# Nanobody substitutions against an MmcQ/YjbR family protein

The target was an MmcQ/YjbR family DNA-binding protein from Alphaproteobacteria.

Target sequence: MTAPDLSPAFAKARKAAAGLRQVEESTWYGTPALKVGGKGFMRVKDAETLVLMCPLEEKELLIEAAPEIYFETDHYKGWAAILVRAARITDAELARRLEVAWRLKAPRRLLKDR

Starting nanobody, numbered sequentially along the chain: QVQLVESGGGLVQAGGSLRLSCAASGSDSKILAAGWYRQAPGKERELVAAIRSESGSTYYADSVKGRFTISRDNAKNTVYLQMNSLKPEDTAVYYCAALFPELIGLYWGQGTQVTVSS

The predicted pose of the binder on its target:
């Protein structure tokens, strides 16, 4: 068996992150990732799953309100990260989630908005 | 600018009922999903009920199942929590929180006190 192709999942995330400033493409745990200021805010976990940084209380609401899109495994309990089913999330919703994740990791100077 | 305004809290005897409301104002954006959280003194805030506006799908914490009902009125951009058979352990500040399409992050109300006396 060949290794799963992660390029489509990463391309979806890259497209959805296009409006964010100073995003760096990288790897994290051996898979494609997005970083800001050297800090990871998203990575591709596998062909079907993205990991996004997410505030704990927001994560809880997302999982309970939309379990068809959002979930966690025991490994991620207590962490400010949420698992996302890439095929289930729309591009627009993914862009909003990536901005939240980016804001959690971005340097303070980049967070000033009008 | 979106604000969430809670109302309906108060003092009630055990076994009684209260109905909380959470109205979104200050924008045309509709609630995508909402939840009611509560925080008792010295405890962490916990999610007790949630609803997705599009589908109407609901979630309830085990401690409130069968007693609390979350609902929404999409035309009024408002979410409700009907609390029946109240117990002293339900005493807490109750917060509404909501997600909106086109907006970033989770929005919180200021909280409303619910006190259940024995």
């Amino acid at each position: 068996m060949t290794a799963p192709d992660l390029s489509p999942a990463f391309a979806k995330a890259r497209k959805a992150a296009a409006g964010l400033r100073q995003v760096e493409e990288s790897t994290w745990y051996g898979t494609p990732a997005l970083k800001v200021g050297g800090k990871g805010f998203m990575r591709v976990k596998d062909a079907e799953t993205l990991v996004l940084m997410c505030p704990l209380e927001e994560k809880e609401l997302l999982i309970e309100a939309a379990p068809e899109i959002y979930f966690e495994t025991d490994h991620y309990k207590g962490w400010a990260a949420i698992l996302v089913r890439a095929a289930r999330i729309t591009d627009a919703e993914l862009a909003r989630r990536l901005e939240v994740a980016w804001r959690l990791k971005a340097p303070r100077r980049l967070l000033k908005d009008r | 600018q979106v604000q969430l305004v809670e109302s309906g809290g108060g003092l009630v005897q055990a076994g009684g009922s209260l109905r909380l409301s959470c109205a979104a104002s200050g924008s045309d954006s509709k609630i995508l999903a909402a939840g009611w959280y509560r925080q008792a003194p010295g405890k962490e805030r916990e999610l007790v009920a949630a609803i997705r506006s599009e589908s109407g799908s609901t979630y309830y914490a085990d401690s409130v199942k069968g007693r609390f009902t979350i609902s929404r009125d999409n035309a009024k951009n408002t979410v409700y929590l009907q609390m029946n058979s109240l117990k002293p352990e339900d005493t807490a500040v109750y917060y509404c929180a909501a997600l909106f399409p086109e907006l970033i992050g989770l929005y919180w109300g200021q909280g409303t006190q619910v006190t259940v006396s024995s």

All structures were computer models, and the effects on binding were predicted from them rather than measured.

## Y59K

The first mutant put lysine in place of the binder's CDR2 residue Y59, which rested against target E64. The predicted outcome for engagement of the target was a loss, so the starting nanobody remained the working design. The mutant could not be placed reliably, suggesting that a complementary charge was no substitute for the ring's packing.

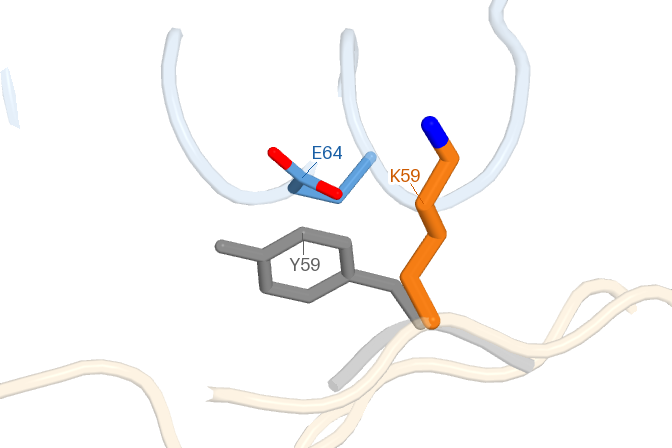
Y59K beside target E64, with the old side chain in gray, the new one in orange and the target residue in blue. Each close-up shows one of several predicted models, with close polar atoms joined by dashes; only those that persist from model to model count as bonds in the text.

## A33G

Binder A33, in CDR1, grazed target L61 and A65. In the A33G variant, the binder's modelled hold was weaker. No dependable binding orientation emerged, perhaps because glycine removed the little nonpolar contact present and loosened the backbone.

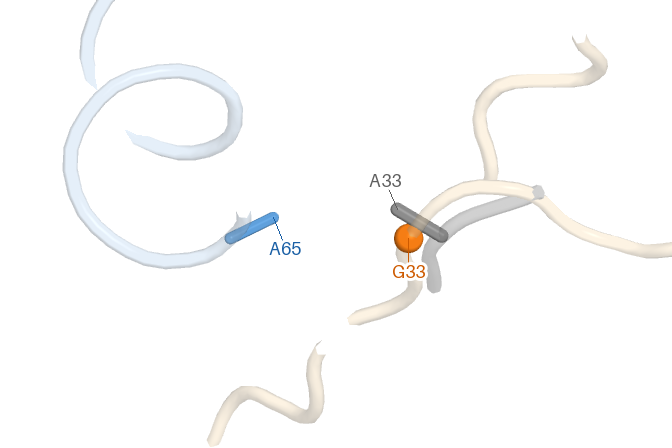
A33G near target A65.

## Y59V

Valine replaced the binder's Y59 ring beside target E64. Computed engagement fell relative to the working design. The complex was uncertain, but a short, branched side chain probably could not cover E64 as a ring did.

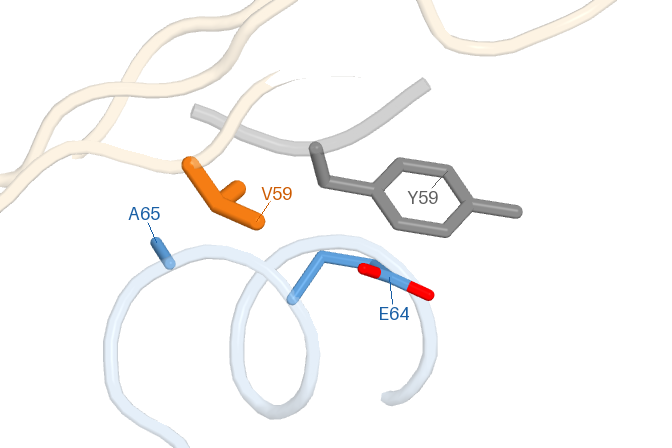
Y59V with target E64 and A65.

## R52T

Binder R52, in CDR2, formed a salt bridge with target E68. The predicted result of changing it to threonine was a loss of engagement. No reliable pose was found; the short, neutral side chain presumably lacked the reach and charge to pair with a target glutamate.

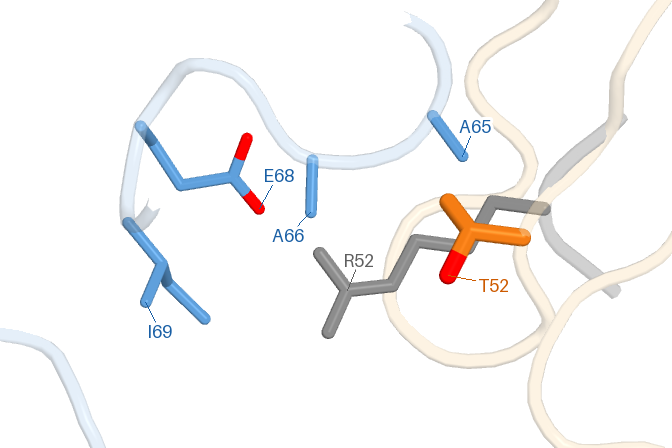
R52T with target A65, A66, E68 and I69.

## L106G

This substitution removed the side chain of CDR3 residue L106, which lay against target E58. The mutant was predicted to hold the target less firmly. Its placement was unresolved, and either lost packing or a more flexible loop could have been responsible.

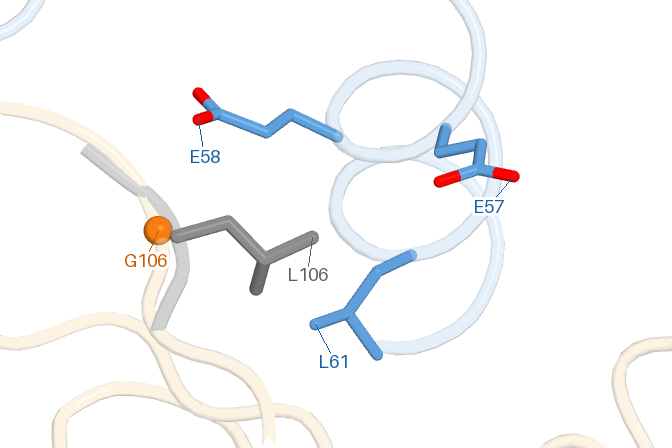
L106G near target E57, E58 and L61.

## G105T

Threonine replaced CDR3 residue G105, which made only glancing contact with target E58, R97 and V100. Modelled engagement was reduced relative to the working design. Without a trustworthy pose the cause remained unclear, although branching close to the backbone may have suited this loop poorly.

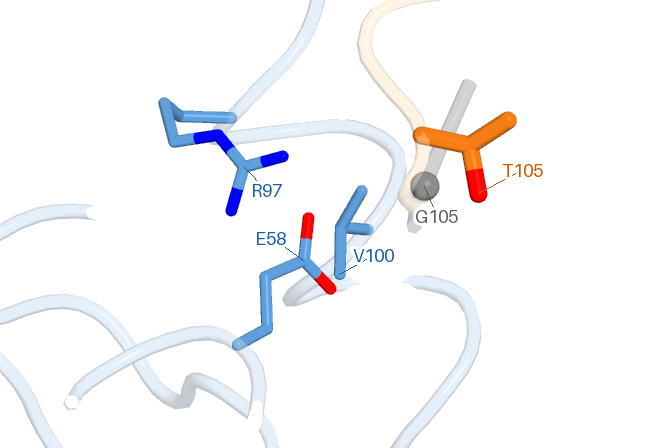
G105T laid onto the working design's pose, with target E58, R97 and V100.

## A33V

Valine enlarged binder A33, which only brushed target L61 and A65. The predicted outcome for engagement was a large improvement, and this mutant became the working design.

V33 packed against both residues, its extra methyl groups probably filling space over this nonpolar helical patch. Binder L32 also gained contact with target E93, and binder A50 with target A65. Meanwhile, binder Y37 lost its hydrogen bond to the backbone of target E57, binder R52 its salt bridge to target E68, and binder L106 its packing on target E58. The improved fit apparently outweighed these losses.

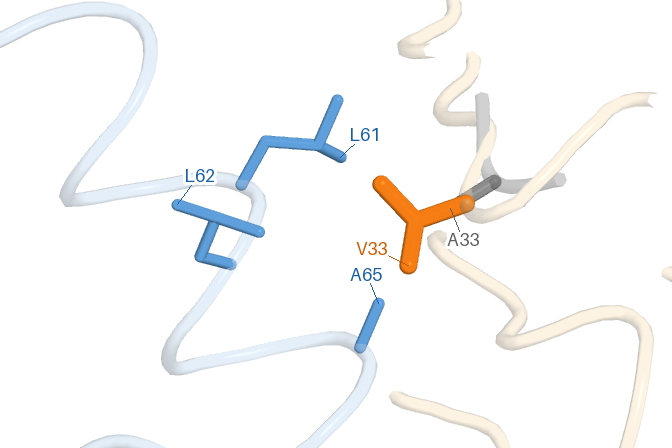
A33V with target L61, L62 and A65.

## Y59W

Binder Y59 still lay against target E64. In the Y59W variant, the computed hold on the target was stronger, and the substitution was kept alongside A33V. W59 preserved the packing and added a hydrogen bond to E64. An indole can cover a glutamate's methylene groups while donating a hydrogen bond to its carboxylate, which may explain its advantage over the other residues tried here.

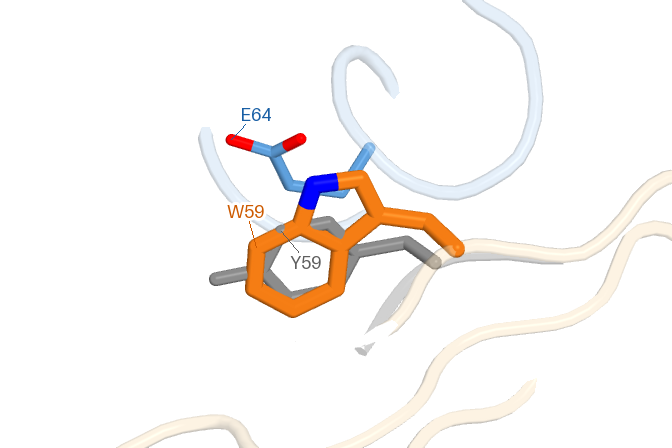
Y59W beside target E64.

## R52Y

Tyrosine replaced binder R52, which now packed against target A66 and formed a salt bridge with target E93. Predicted engagement dropped below that of the working design. Y52 contacted target A65, A66 and I69 and hydrogen-bonded to E93, while binder V33 lost its packing on A65. The ring's broader contact apparently did not repay that loss and the missing charge pair.

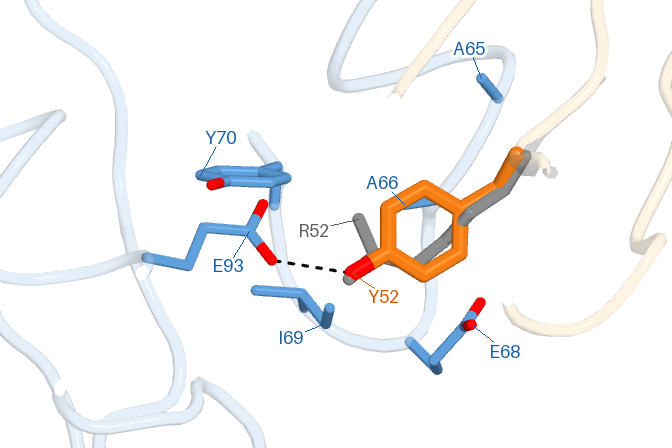
R52Y among target A65, A66, E68, I69, Y70 and E93.

## P101R

The backbone of CDR3 residue P101 formed a hydrogen bond with target R96. The modelled outcome of substituting arginine was an improvement, and P101R joined A33V and Y59W in the working design. R101 lacked that hydrogen bond and scarcely reached R96, so the contacts did not explain the gain.

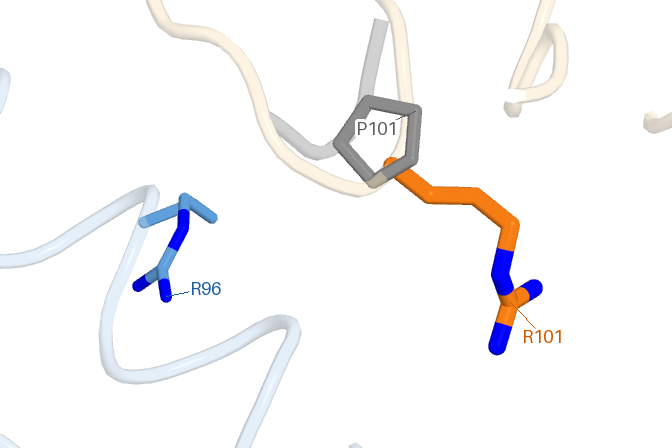
P101R near target R96.

## L99P

Binder L99, in CDR3, sat against target E58 and L62. In the L99P variant, the predicted hold was far weaker. P99 retained only E58, and the binder shifted, losing the packing of its L32, V33 and A50 on target E93, A65 and E64, respectively. Proline's short reach and constrained backbone probably disturbed the fit across all three loops.

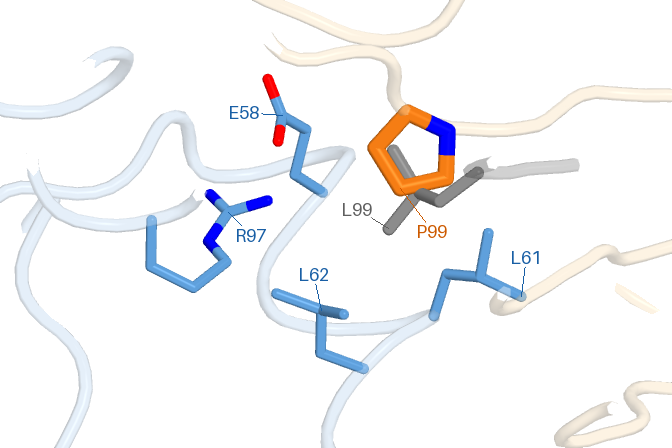
L99P with target E58, L61, L62 and R97.

## E102Y

Tyrosine replaced CDR3 residue E102, which lightly touched target R96. Computed engagement was greatly reduced relative to the working design. Y102 found no consistent partner; binder L99 gained contact with target L61, while binder L32 lost target E93. The glutamate may have supplied a longer-range attraction to R96, though its slight contact did not account for so large an effect.

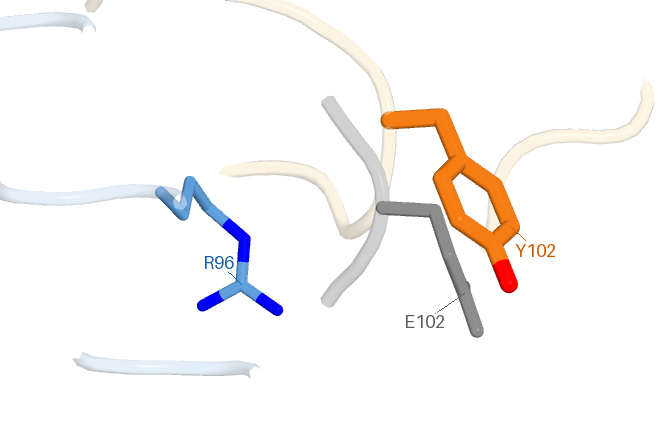
E102Y near target R96.

## R52K

Lysine preserved the positive charge of binder R52, which contacted target A66 and paired with target E93. The predicted outcome for engagement was a large loss.

K52 still touched A66, but its salt bridge went to target E68. Binder L32 moved from target E93 to R96, and binder L99 gained target L61, while binder V33 and A50 lost target A65 and E64, respectively. Charge alone seemed insufficient: arginine's longer reach and broad guanidinium group may have secured the E93 pairing and the packing around it.

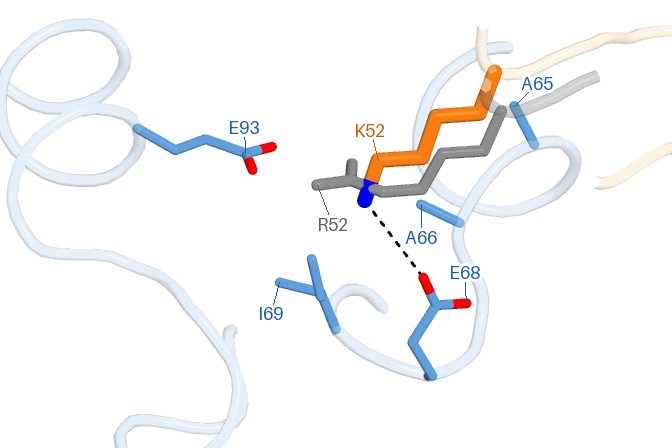
R52K among target A65, A66, E68, I69 and E93.

## A50L

Binder A50, in CDR2, fitted against target E64 and A65. In the A50L variant, the modelled hold was much weaker.

L50 packed against target L61 and E64. Binder R52 left target A66 and E93 to pack against target A65 and hydrogen-bond to its backbone. Binder L32 also lost E93, although binder Y37 regained its bond to the backbone of target E57. Leucine was probably too bulky for this close approach to the helix.

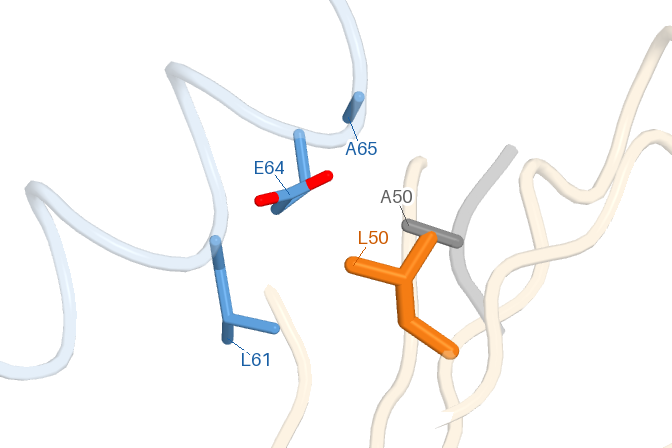
A50L with target L61, E64 and A65.

## G105Y

Tyrosine replaced binder G105, by now only in marginal contact with target E58. Predicted engagement was comparable to that of the working design, and glycine was retained. Y105 merely skimmed target R103, suggesting that the ring found room but little to grip.

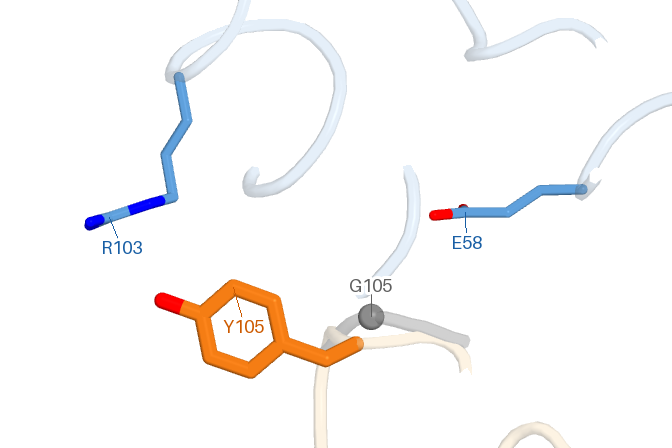
G105Y near target E58 and R103.

## L99F

Phenylalanine replaced binder L99, which packed against target E58 and L62. The computed outcome for engagement was a loss.

F99 kept both partners and added target L61. Binder R52 gained target A65, and the backbones of binder R101 and L106 hydrogen-bonded to target R96 and E58, respectively. However, binder R45 lost its salt bridge to target E57, and binder L32 and A50 lost their packing on target E93 and E64. The larger ring may have displaced contacts worth more than those it added.

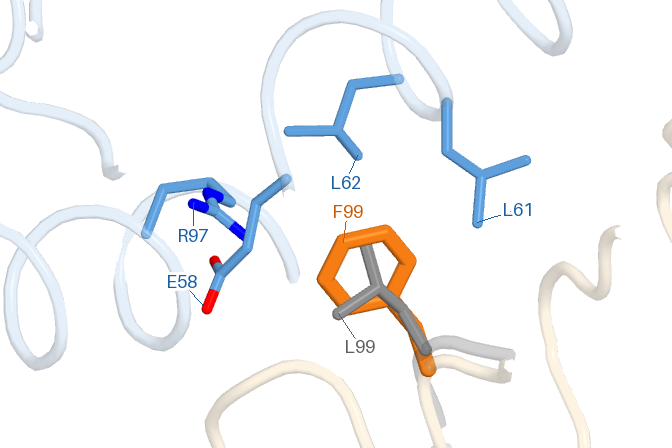
L99F with target E58, L61, L62 and R97.

## The design carrying A33V, Y59W and P101R

The best design overall combined A33V, Y59W and P101R. Its interface was modelled with confidence, and its predicted engagement was far better than that of the starting nanobody.

Final sequence: QVQLVESGGGLVQAGGSLRLSCAASGSDSKILVAGWYRQAPGKERELVAAIRSESGSTWYADSVKGRFTISRDNAKNTVYLQMNSLKPEDTAVYYCAALFRELIGLYWGQGTQVTVSS

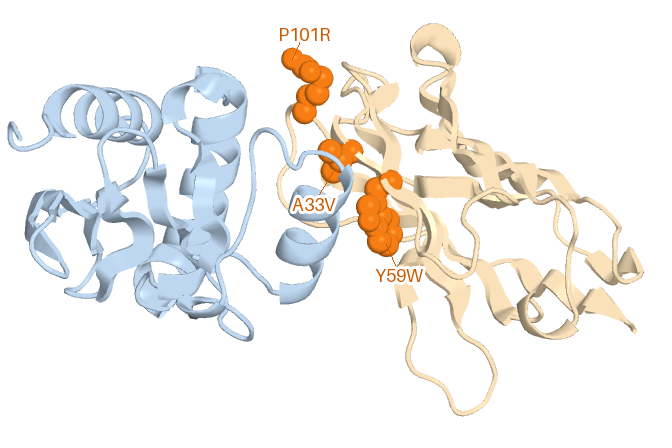
The whole final complex, with the target in pale blue, the binder in pale orange and the side chains changed by A33V, Y59W and P101R as orange spheres.

## What the predictions favored

The predictions favored a binder that fitted closely over target L61, L62 and A65 while engaging the surrounding glutamates. On the binder, this meant carefully sized nonpolar side chains: valine at 33, alanine at 50 and leucine at 99. Position 59 favored an aromatic ring against target E64, especially tryptophan, and position 52 favored arginine, paired with target E93.

Binder R101, E102 and L106 were also preferred over the alternatives tried, for less certain reasons. The salt bridge from framework R45 and packing by binder L32, L47 and I104 completed the interface, although these positions were never varied.

The models argued against glycine at binder positions 33 and 106, lysine or valine at 59, extra bulk at 50, proline or phenylalanine at 99, tyrosine at 102 and threonine at 105. Every replacement tried for R52 was disfavored, even lysine. New contacts alone were a poor guide, since several mutants gained them while losing others and were predicted to bind less well.